Interviewer: A tryptophan stands out on this target's surface, in a loop between a leucine and a proline. The target is a PARP catalytic domain-containing protein from Vitrella brassicaformis, perhaps just one domain of it. The binder is an 88-residue minibinder.
Target sequence: MLQTRGCRVPGCKTKHRRHYCRLCGDEDSDHWASECTHPGSFTLYHQTDLPSGQAIASGRNMKRGTGGIVGGGIYFAASEQITMGKAHHRGCMIEARVYLGNILQVSALWPGQYTFDSLTGSGYDSVHVIGMPTGDEYIVYSQEQVRLRKIRDMATGREIPINHK
Starting binder: MSKEELIKILEKIAASPAFSIIYGGDGMTEKTAKLLAKFSEKYPKEWERVMQVFKEDYEKQANKEVSDKEIKEEQKLLDKALEELIKL

Modelled complex:
Amino acid sequence: MLQTRGCRVPGCKTKHRRHYCRLCGDEDSDHWASECTHPGSFTLYHQTDLPSGQAIASGRNMKRGTGGIVGGGIYFAASEQITMGKAHHRGCMIEARVYLGNILQVSALWPGQYTFDSLTGSGYDSVHVIGMPTGDEYIVYSQEQVRLRKIRDMATGREIPINHK
Amino acid sequence: MSKEELIKILEKIAASPAFSIIYGGDGMTEKTAKLLAKFSEKYPKEWERVMQVFKEDYEKQANKEVSDKEIKEEQKLLDKALEELIKL
Repeated sequence: MLQTRGCRVPGCKTKHRRHYCRLCGDEDSDHWASECTHPGSFTLYHQTDLPSGQAIASGRNMKRGTGGIVGGGIYFAASEQITMGKAHHRGCMIEARVYLGNILQVSALWPGQYTFDSLTGSGYDSVHVIGMPTGDEYIVYSQEQVRLRKIRDMATGREIPINHK
Repeated sequence: MSKEELIKILEKIAASPAFSIIYGGDGMTEKTAKLLAKFSEKYPKEWERVMQVFKEDYEKQANKEVSDKEIKEEQKLLDKALEELIKL
């Protein structure tokens, strides 16, 4: 079997040019952002209600206002199951590739509060909360760090189309 | 109410399914976050007790459903108890 070198995208017709992964920042990547396996990026999960999930699929920013244990960022869990014990609003599962970069690890007992500016000013790109009984949390403070991969209506199993503008 | 009585209320809330959403999940409001920061600063040992209760009881509560009404009611009780503790 002859393997096309450097392209993992099925059916690729551009010979790897124009596969732009904004998570890697690589204009000639062998993948889209939704397929990114960049070492600083991870597949993470967020559960919300169906109307919110539909709005997010249409381009609404996921960033919280000022609430949250570590401030008004975008909160993720490492698995769908972990979201089941954390979600206030339920019924829509969001799977995303999330750029964590340089991670500030904090304790659920003494978490601190952060903004995009304070975190990046200290040389970090994300917060990882450890020691939470409901499971770990991963927080980013810019929608640009998030590439939506899949949004699913949990009651029907149907995927909601994502507007990747 | 005495300090110890108020701490017992926090421990009871920390043992409830609602606290898994309020503190352990995405139900944390800005008001509650500010109150908890002040409480934990003023009473750090008592805060550790409350969090230990949460840790010990969570496995017993796994997968219990919590209504929006229950979360709102527990959050009001939590905020009230925290406000009283901060004033002491």
How does the binder meet that tryptophan?

Designer: Through its helices 3 and 4. Binder Ser40, Pro44, Trp47 and Glu48 all touch target Trp110. Nearby, binder Tyr23 reaches target Ile69, Ala108 and Met132, while Ile21 covers Lys86 and His88. All of this, structures and rankings alike, is computed at the modelled interface; nothing is measured.

Interviewer: Take Trp47Tyr/Ile71Met, in helices 4 and 5. What happens?

Designer: The variant ranks far worse, so the start remains the best design so far. Trp47 hydrogen-bonds to the backbone of target Leu109 and lies against Leu109 and Trp110. Tyr47 keeps the hydrogen bond and Leu109 but loses Trp110, probably because its ring is smaller. Met71 still touches His88, as Ile71 does. The unmutated Ile21 also loses Lys86, so the blame can't be assigned to one mutation.

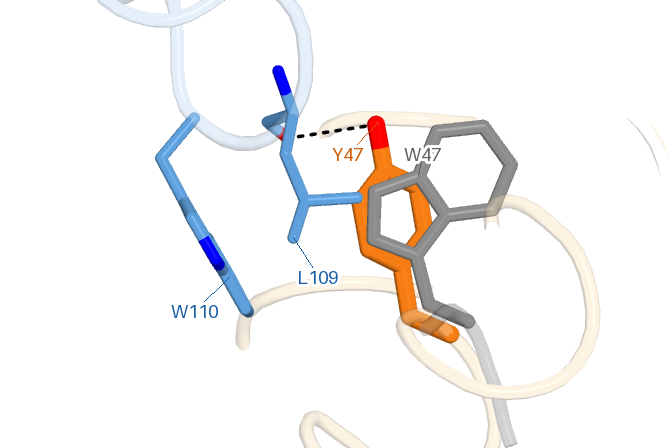
Close-up of Trp47Tyr near target Leu109 and Trp110, with the old side chain gray, the new one orange and the target blue. Dashes in these pictures mark polar contacts in a single prediction; the discussion ignores those that don't recur across predictions.

Interviewer: Next is Ile21Asp/Glu30Ser. One residue is in helix 2, facing Lys86 and His88; the other is in helix 3, hydrogen-bonded to Thr66.

Designer: That pair is predicted to be strongly deleterious, and the start stays in place. The model no longer places the binder reliably, so there are no new contacts to read. A likely factor is that Asp21 swaps a greasy side chain for a short, charged one, though Glu30Ser may contribute too.

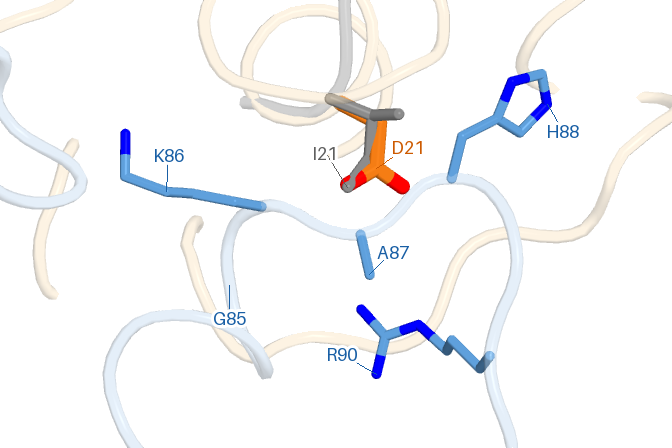
Close-up of Ile21Asp, laid onto the earlier design's pose, near target Lys86, His88 and Arg90.

Interviewer: What about Asp26Ser/Ala33Arg/Ser40Ala, one mutation in a loop and two in helix 3?

Designer: It ranks better and becomes the best design so far, carrying all three mutations forward. Asp26 hydrogen-bonds through its side chain to the backbone of His88; Ser26 does so to the backbones of both Lys86 and His88, and keeps the backbone pairing with Lys86. It gives up a backbone bond to Arg64. Ala33 hardly meets the target, whereas Arg33 lies along Ile69 and Gly112, presumably thanks to its length. Ala40 keeps Trp110 and adds Pro111. Glu30 loses Thr66, so there are costs, and the gain belongs to the set.

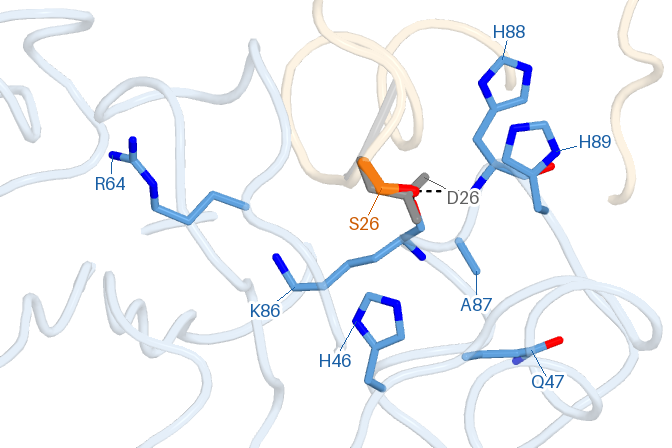
Close-up of Asp26Ser near target Arg64, Lys86, Ala87 and His88.

Interviewer: Ile21Val/Lys55Tyr trims the helix 2 residue and puts an aromatic ring in helix 4, near Pro133. Does that help?

Designer: No, it is expected to hurt badly, and the best design so far is unchanged. Ile21 now touches Lys86, Ala87 and His88; Val21 keeps only His88, plausibly because it is smaller. Tyr55 holds Pro133 and even gains a hydrogen bond to the backbone of Gly131. Meanwhile Trp47 and Glu48 both lose Leu109.

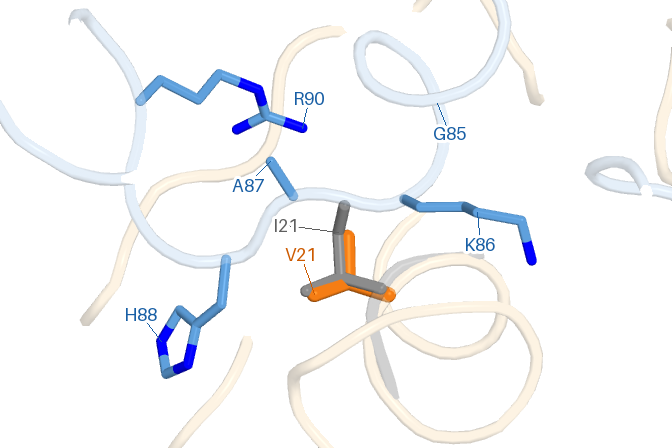
Close-up of Ile21Val near target Lys86, Ala87 and His88.

Interviewer: And Arg33His/Met51Arg/Asn63Tyr? These sit in helix 3, helix 4 and a loop near target Gln81, Met84 and Gly85.

Designer: Far worse is where this one ranks, so Arg33, Met51 and Asn63 stay. The binder has no dependable placement in the model. Before the change, Arg33 covers Ile69 and Gly112, and Met51 rests on Leu109. A charged Arg51 is probably a poor partner for that greasy leucine, but the three mutations can't be separated.

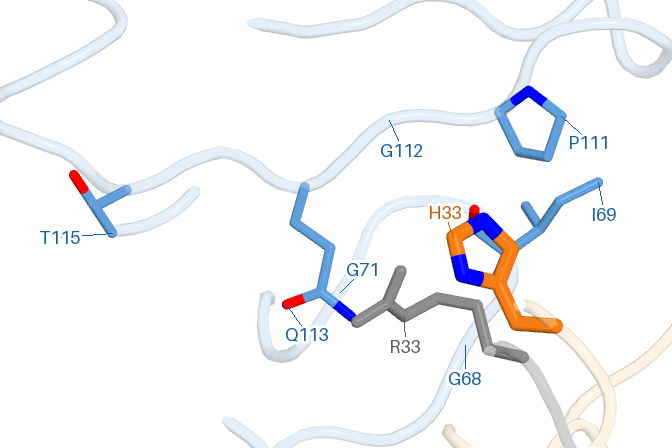
Close-up of Arg33His near target Ile69, Gly112 and Gln113.

Interviewer: Tyr23Phe/Ala37Ser/Tyr58Trp touches helices 2, 3 and 4. How does it fare?

Designer: It ranks worse, and the best design so far holds. Tyr23 hydrogen-bonds to the backbone of Ala108 and packs against Ile69, Pro111 and Met132. Phe23 has no hydroxyl, so that bond goes, and Pro111 goes with it. The other two mutations add contacts: Ser37 bonds to the backbone of Pro111, and Trp58 adds Gly85 to Pro133 and Thr134. However, Gly24 loses its backbone bonds to Lys86 and Thr134.

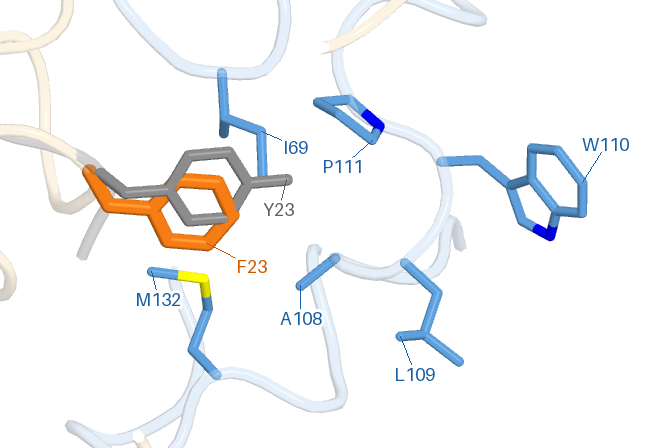
Close-up of Tyr23Phe near target Ile69, Ala108, Pro111 and Met132.

Interviewer: Ser20Ala/Ile21Lys/Glu48Lys places two lysines at the interface, in helices 2 and 4. What is the result?

Designer: The variant is predicted to be deleterious and is set aside. Ala20 can't make the side-chain hydrogen bond that Ser20 makes to the backbone of Gly85. Lys21 finds bonds to the backbones of Met84 and Ala87, but gives up the packing on Lys86, Ala87 and His88. It also sits near Arg90, and that like charge may be unfavorable. Lys48 loses Leu109.

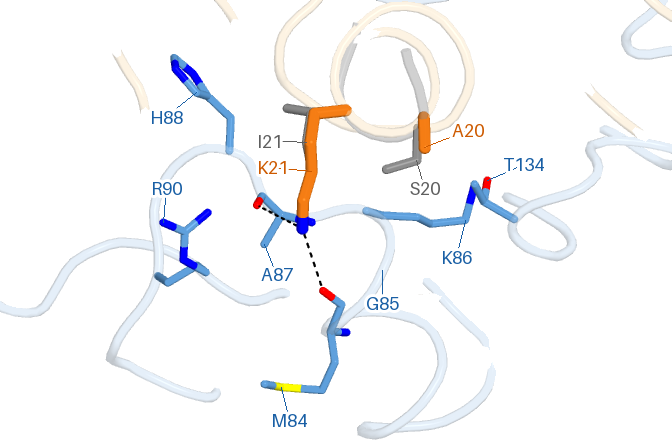
Close-up of Ile21Lys/Ser20Ala near target Met84, Gly85, Ala87 and Arg90.

Interviewer: Consider Tyr23Arg/Glu30Ile/Pro44Glu. Glu30 now sits loosely by Thr66, and Pro44 by Trp110.

Designer: This is expected to hurt a great deal, leaving the best design so far as it is. The modelled binder isn't held in any reliable position. Arg23 can't offer the aromatic ring that Tyr23 lays among Ile69, Pro111 and Met132, which may matter most, though no variant tests it alone.

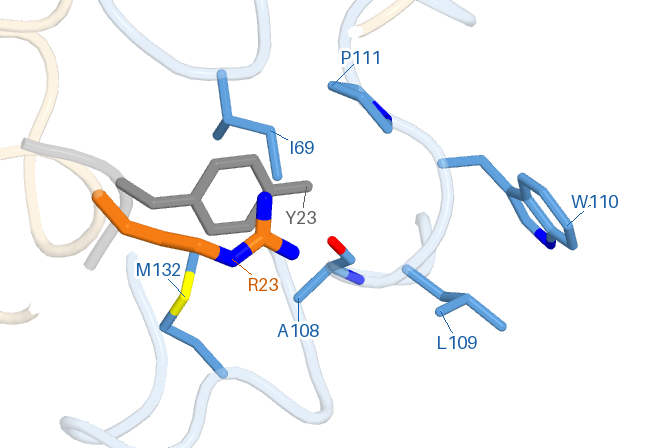
Close-up of Tyr23Arg, laid onto the earlier design's pose, near target Ile69, Ala108, Pro111 and Met132.

Interviewer: Ser20Asn/Ile21Phe/Leu36Phe brings in bigger side chains, two in helix 2 and one in helix 3. Is bigger better?

Designer: Not here: the variant ranks worse and isn't kept. Phe21 actually touches more, adding Gly85 and Arg90 to Lys86, Ala87 and His88. Phe36 stays on Pro111, just like Leu36. But Asn20 trades the hydrogen bond to Gly85's backbone for packing on Thr134, and in helix 4 Glu48 loses Leu109 and Lys55 loses Pro133. Perhaps the added bulk shifts the binder slightly.

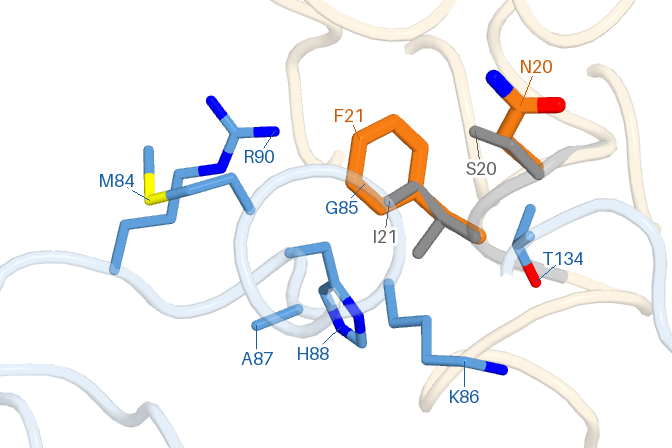
Close-up of Ile21Phe/Ser20Asn near target Gly85, Lys86, His88, Arg90 and Thr134.

Interviewer: What does Ile21Glu/Trp47Phe/Asp68Ser do? Asp68 is in helix 5, just within reach of His88.

Designer: It ranks far worse, with no change to the best design so far. Again the model can't settle the binder on the site. Phe47 lacks the ring nitrogen-hydrogen with which Trp47 bonds to Leu109's backbone, and Glu21 puts a charge where a greasy side chain sits. Either could contribute.

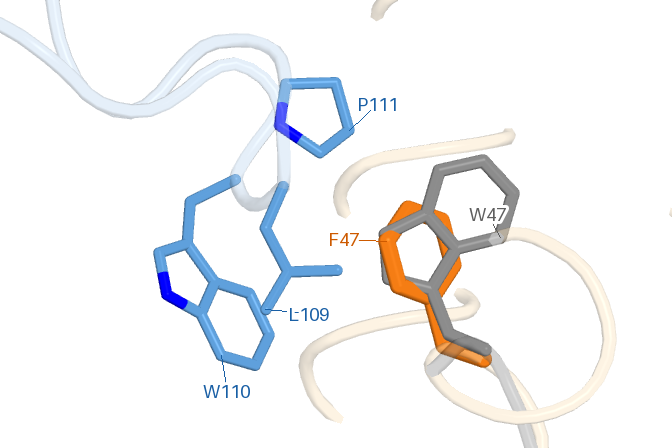
Close-up of Trp47Phe, laid onto the earlier design's pose, near target Leu109, Trp110 and Pro111.

Interviewer: Tyr23Leu/Phe54Tyr/Asn63Asp changes helix 2, helix 4 and the loop near Met84.

Designer: The prediction is strongly deleterious, so none of it is retained. Leu23 keeps Met132 alone, losing Ile69, Pro111 and the bond to Ala108's backbone; it has neither ring nor hydroxyl. Tyr54 holds Pro133 but not Thr134, and Asp63 finds no lasting partner. Gly24's backbone bonds to Lys86 and Thr134 disappear as well. A new contact from Arg33 to Val70 doesn't make up for this.

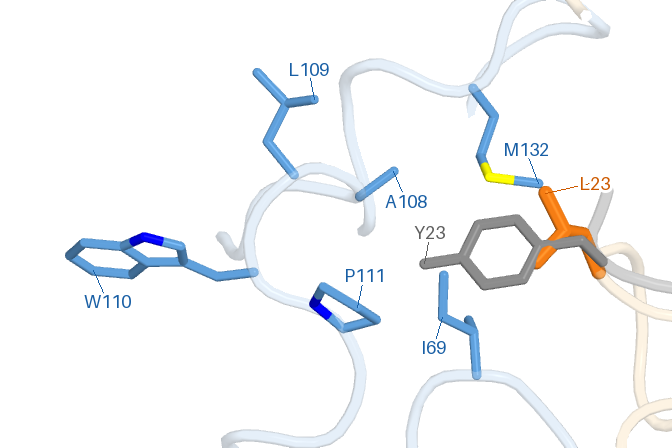
Close-up of Tyr23Leu near target Ile69, Ala108, Pro111 and Met132.

Interviewer: Tyr23Leu/Gly27Tyr pairs that same leucine with a large residue in the loop near His88. Any different?

Designer: It also ranks far worse, and the best design so far stands. This time the binder isn't placed with any confidence. The loss of Tyr23's polar and aromatic contacts is a reasonable suspect, but a bulky Tyr27 in place of glycine could be equally to blame.

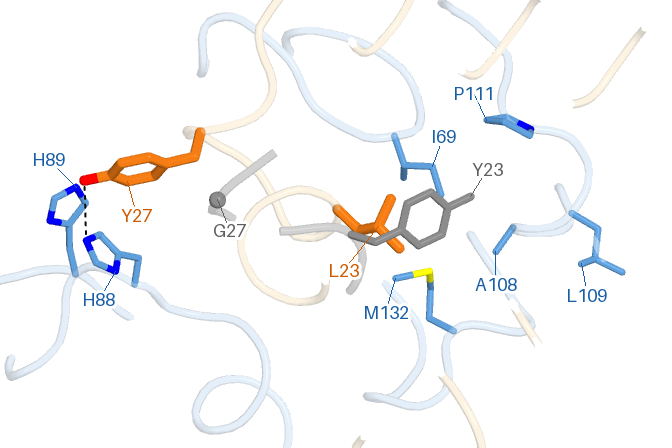
Close-up of Tyr23Leu/Gly27Tyr near target Ile69, His88, Ala108 and Met132.

Interviewer: How about Ser26Leu/Glu48Gln/Asn63Ile, which makes two loop positions greasy and removes a charge from helix 4?

Designer: This one is predicted to be neutral, so the best design so far is kept. Leu26 drops Ser26's hydrogen bonds to Lys86 and His88 and touches Tyr75 instead. Gln48 loses Leu109. On the other side, Ile63 packs on Met84 and Gly85, where Asn63 barely makes contact. Gains and losses may roughly cancel.

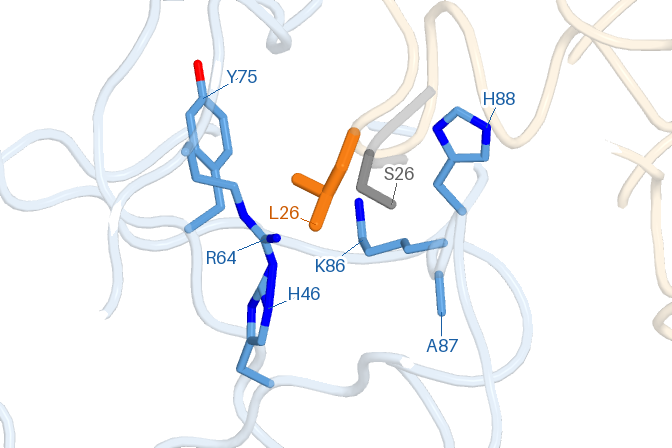
Close-up of Ser26Leu near target Tyr75, Lys86, Ala87 and His88.

Interviewer: Leu36Val/Tyr58Phe is subtle: a slightly smaller residue in helix 3 and a lost hydroxyl in helix 4.

Designer: It ranks better, and both mutations join the best design so far. Val36 still packs on Pro111, and Phe58 still packs on Pro133 and Thr134. Tyr58 shows no hydrogen bond to the target, so losing its hydroxyl probably costs little. Arg33 gains Gln113 while Ile21 loses Ala87. These contacts don't fully explain the improvement.

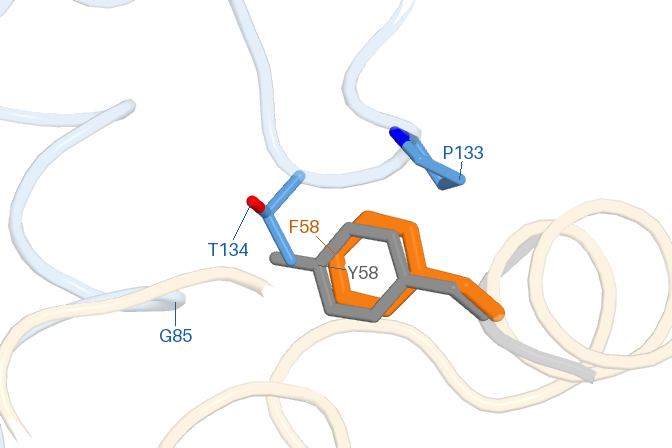
Close-up of Tyr58Phe near target Gly85, Pro133 and Thr134.

Interviewer: And Gly25Glu/Val36Trp, in the loop near Lys86 and Glu137 and in helix 3 by Pro111?

Designer: It is expected to hurt severely, and neither mutation is adopted. The model loses any trustworthy placement. Trp36 is much larger than Val36 and may not fit against Pro111, while Glu25 brings a negative charge near target Glu137. The two effects can't be told apart.

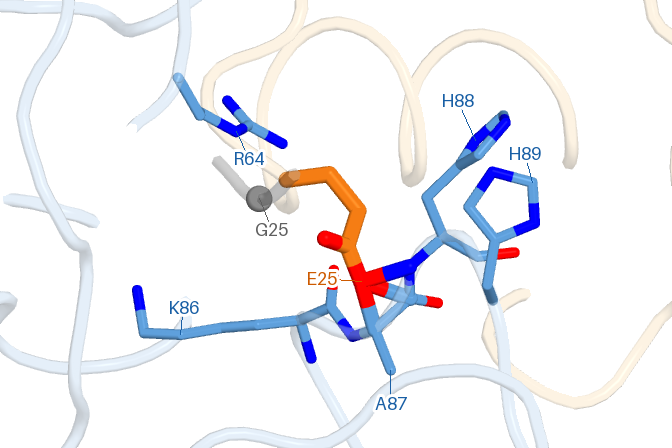
Close-up of Gly25Glu near target Arg64, Lys86, Ala87 and His88.

Interviewer: So which design comes out on top?

Designer: The one with Asp26Ser/Ala33Arg/Leu36Val/Ser40Ala/Tyr58Phe, which ranks far better than the start.
Final binder: MSKEELIKILEKIAASPAFSIIYGGSGMTEKTRKLVAKFAEKYPKEWERVMQVFKEDFEKQANKEVSDKEIKEEQKLLDKALEELIKL

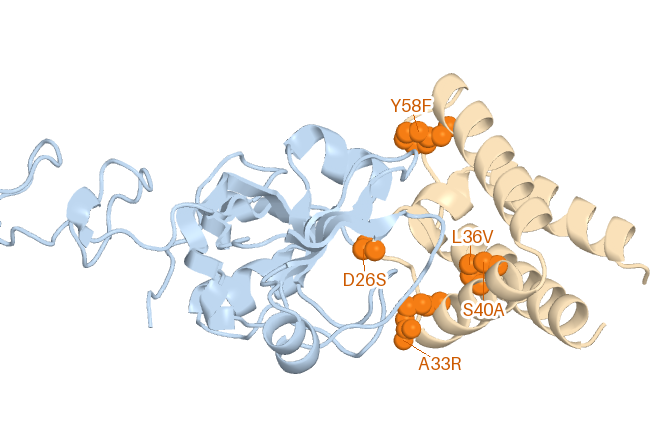
The whole final complex, with the target pale blue, the binder pale orange and the side chains that differ from the start as orange spheres.

Interviewer: What does this target want from a binder?

Designer: The predictions favor a greasy, medium-sized residue at 21, against Lys86 and His88: Val, Phe, Lys, Asp and Glu there all appear in losing variants. They favor Tyr at 23, with both ring and hydroxyl, since Phe, Leu and Arg all come with losses. Trp suits 47, touching Leu109 and bonding to its backbone; Tyr and Phe there fare badly. Every one of those tests includes other mutations, so these are strong hints, not proof.

Around them, a long, polar Arg33 reaches Gly68, Ile69, Gly112 and Gln113, and a compact Val36 sits on Pro111. Greasy Met51 meets Leu109, while the rings of Phe54 and Phe58 cover Pro133 and Thr134. Ser20 looks worth keeping for its small, polar side chain. Position 26 is more forgiving: Ser is in a winning set, yet Leu is in a neutral one. What to avoid is charge at 21, loss of the ring at 23, and large aromatics at 36.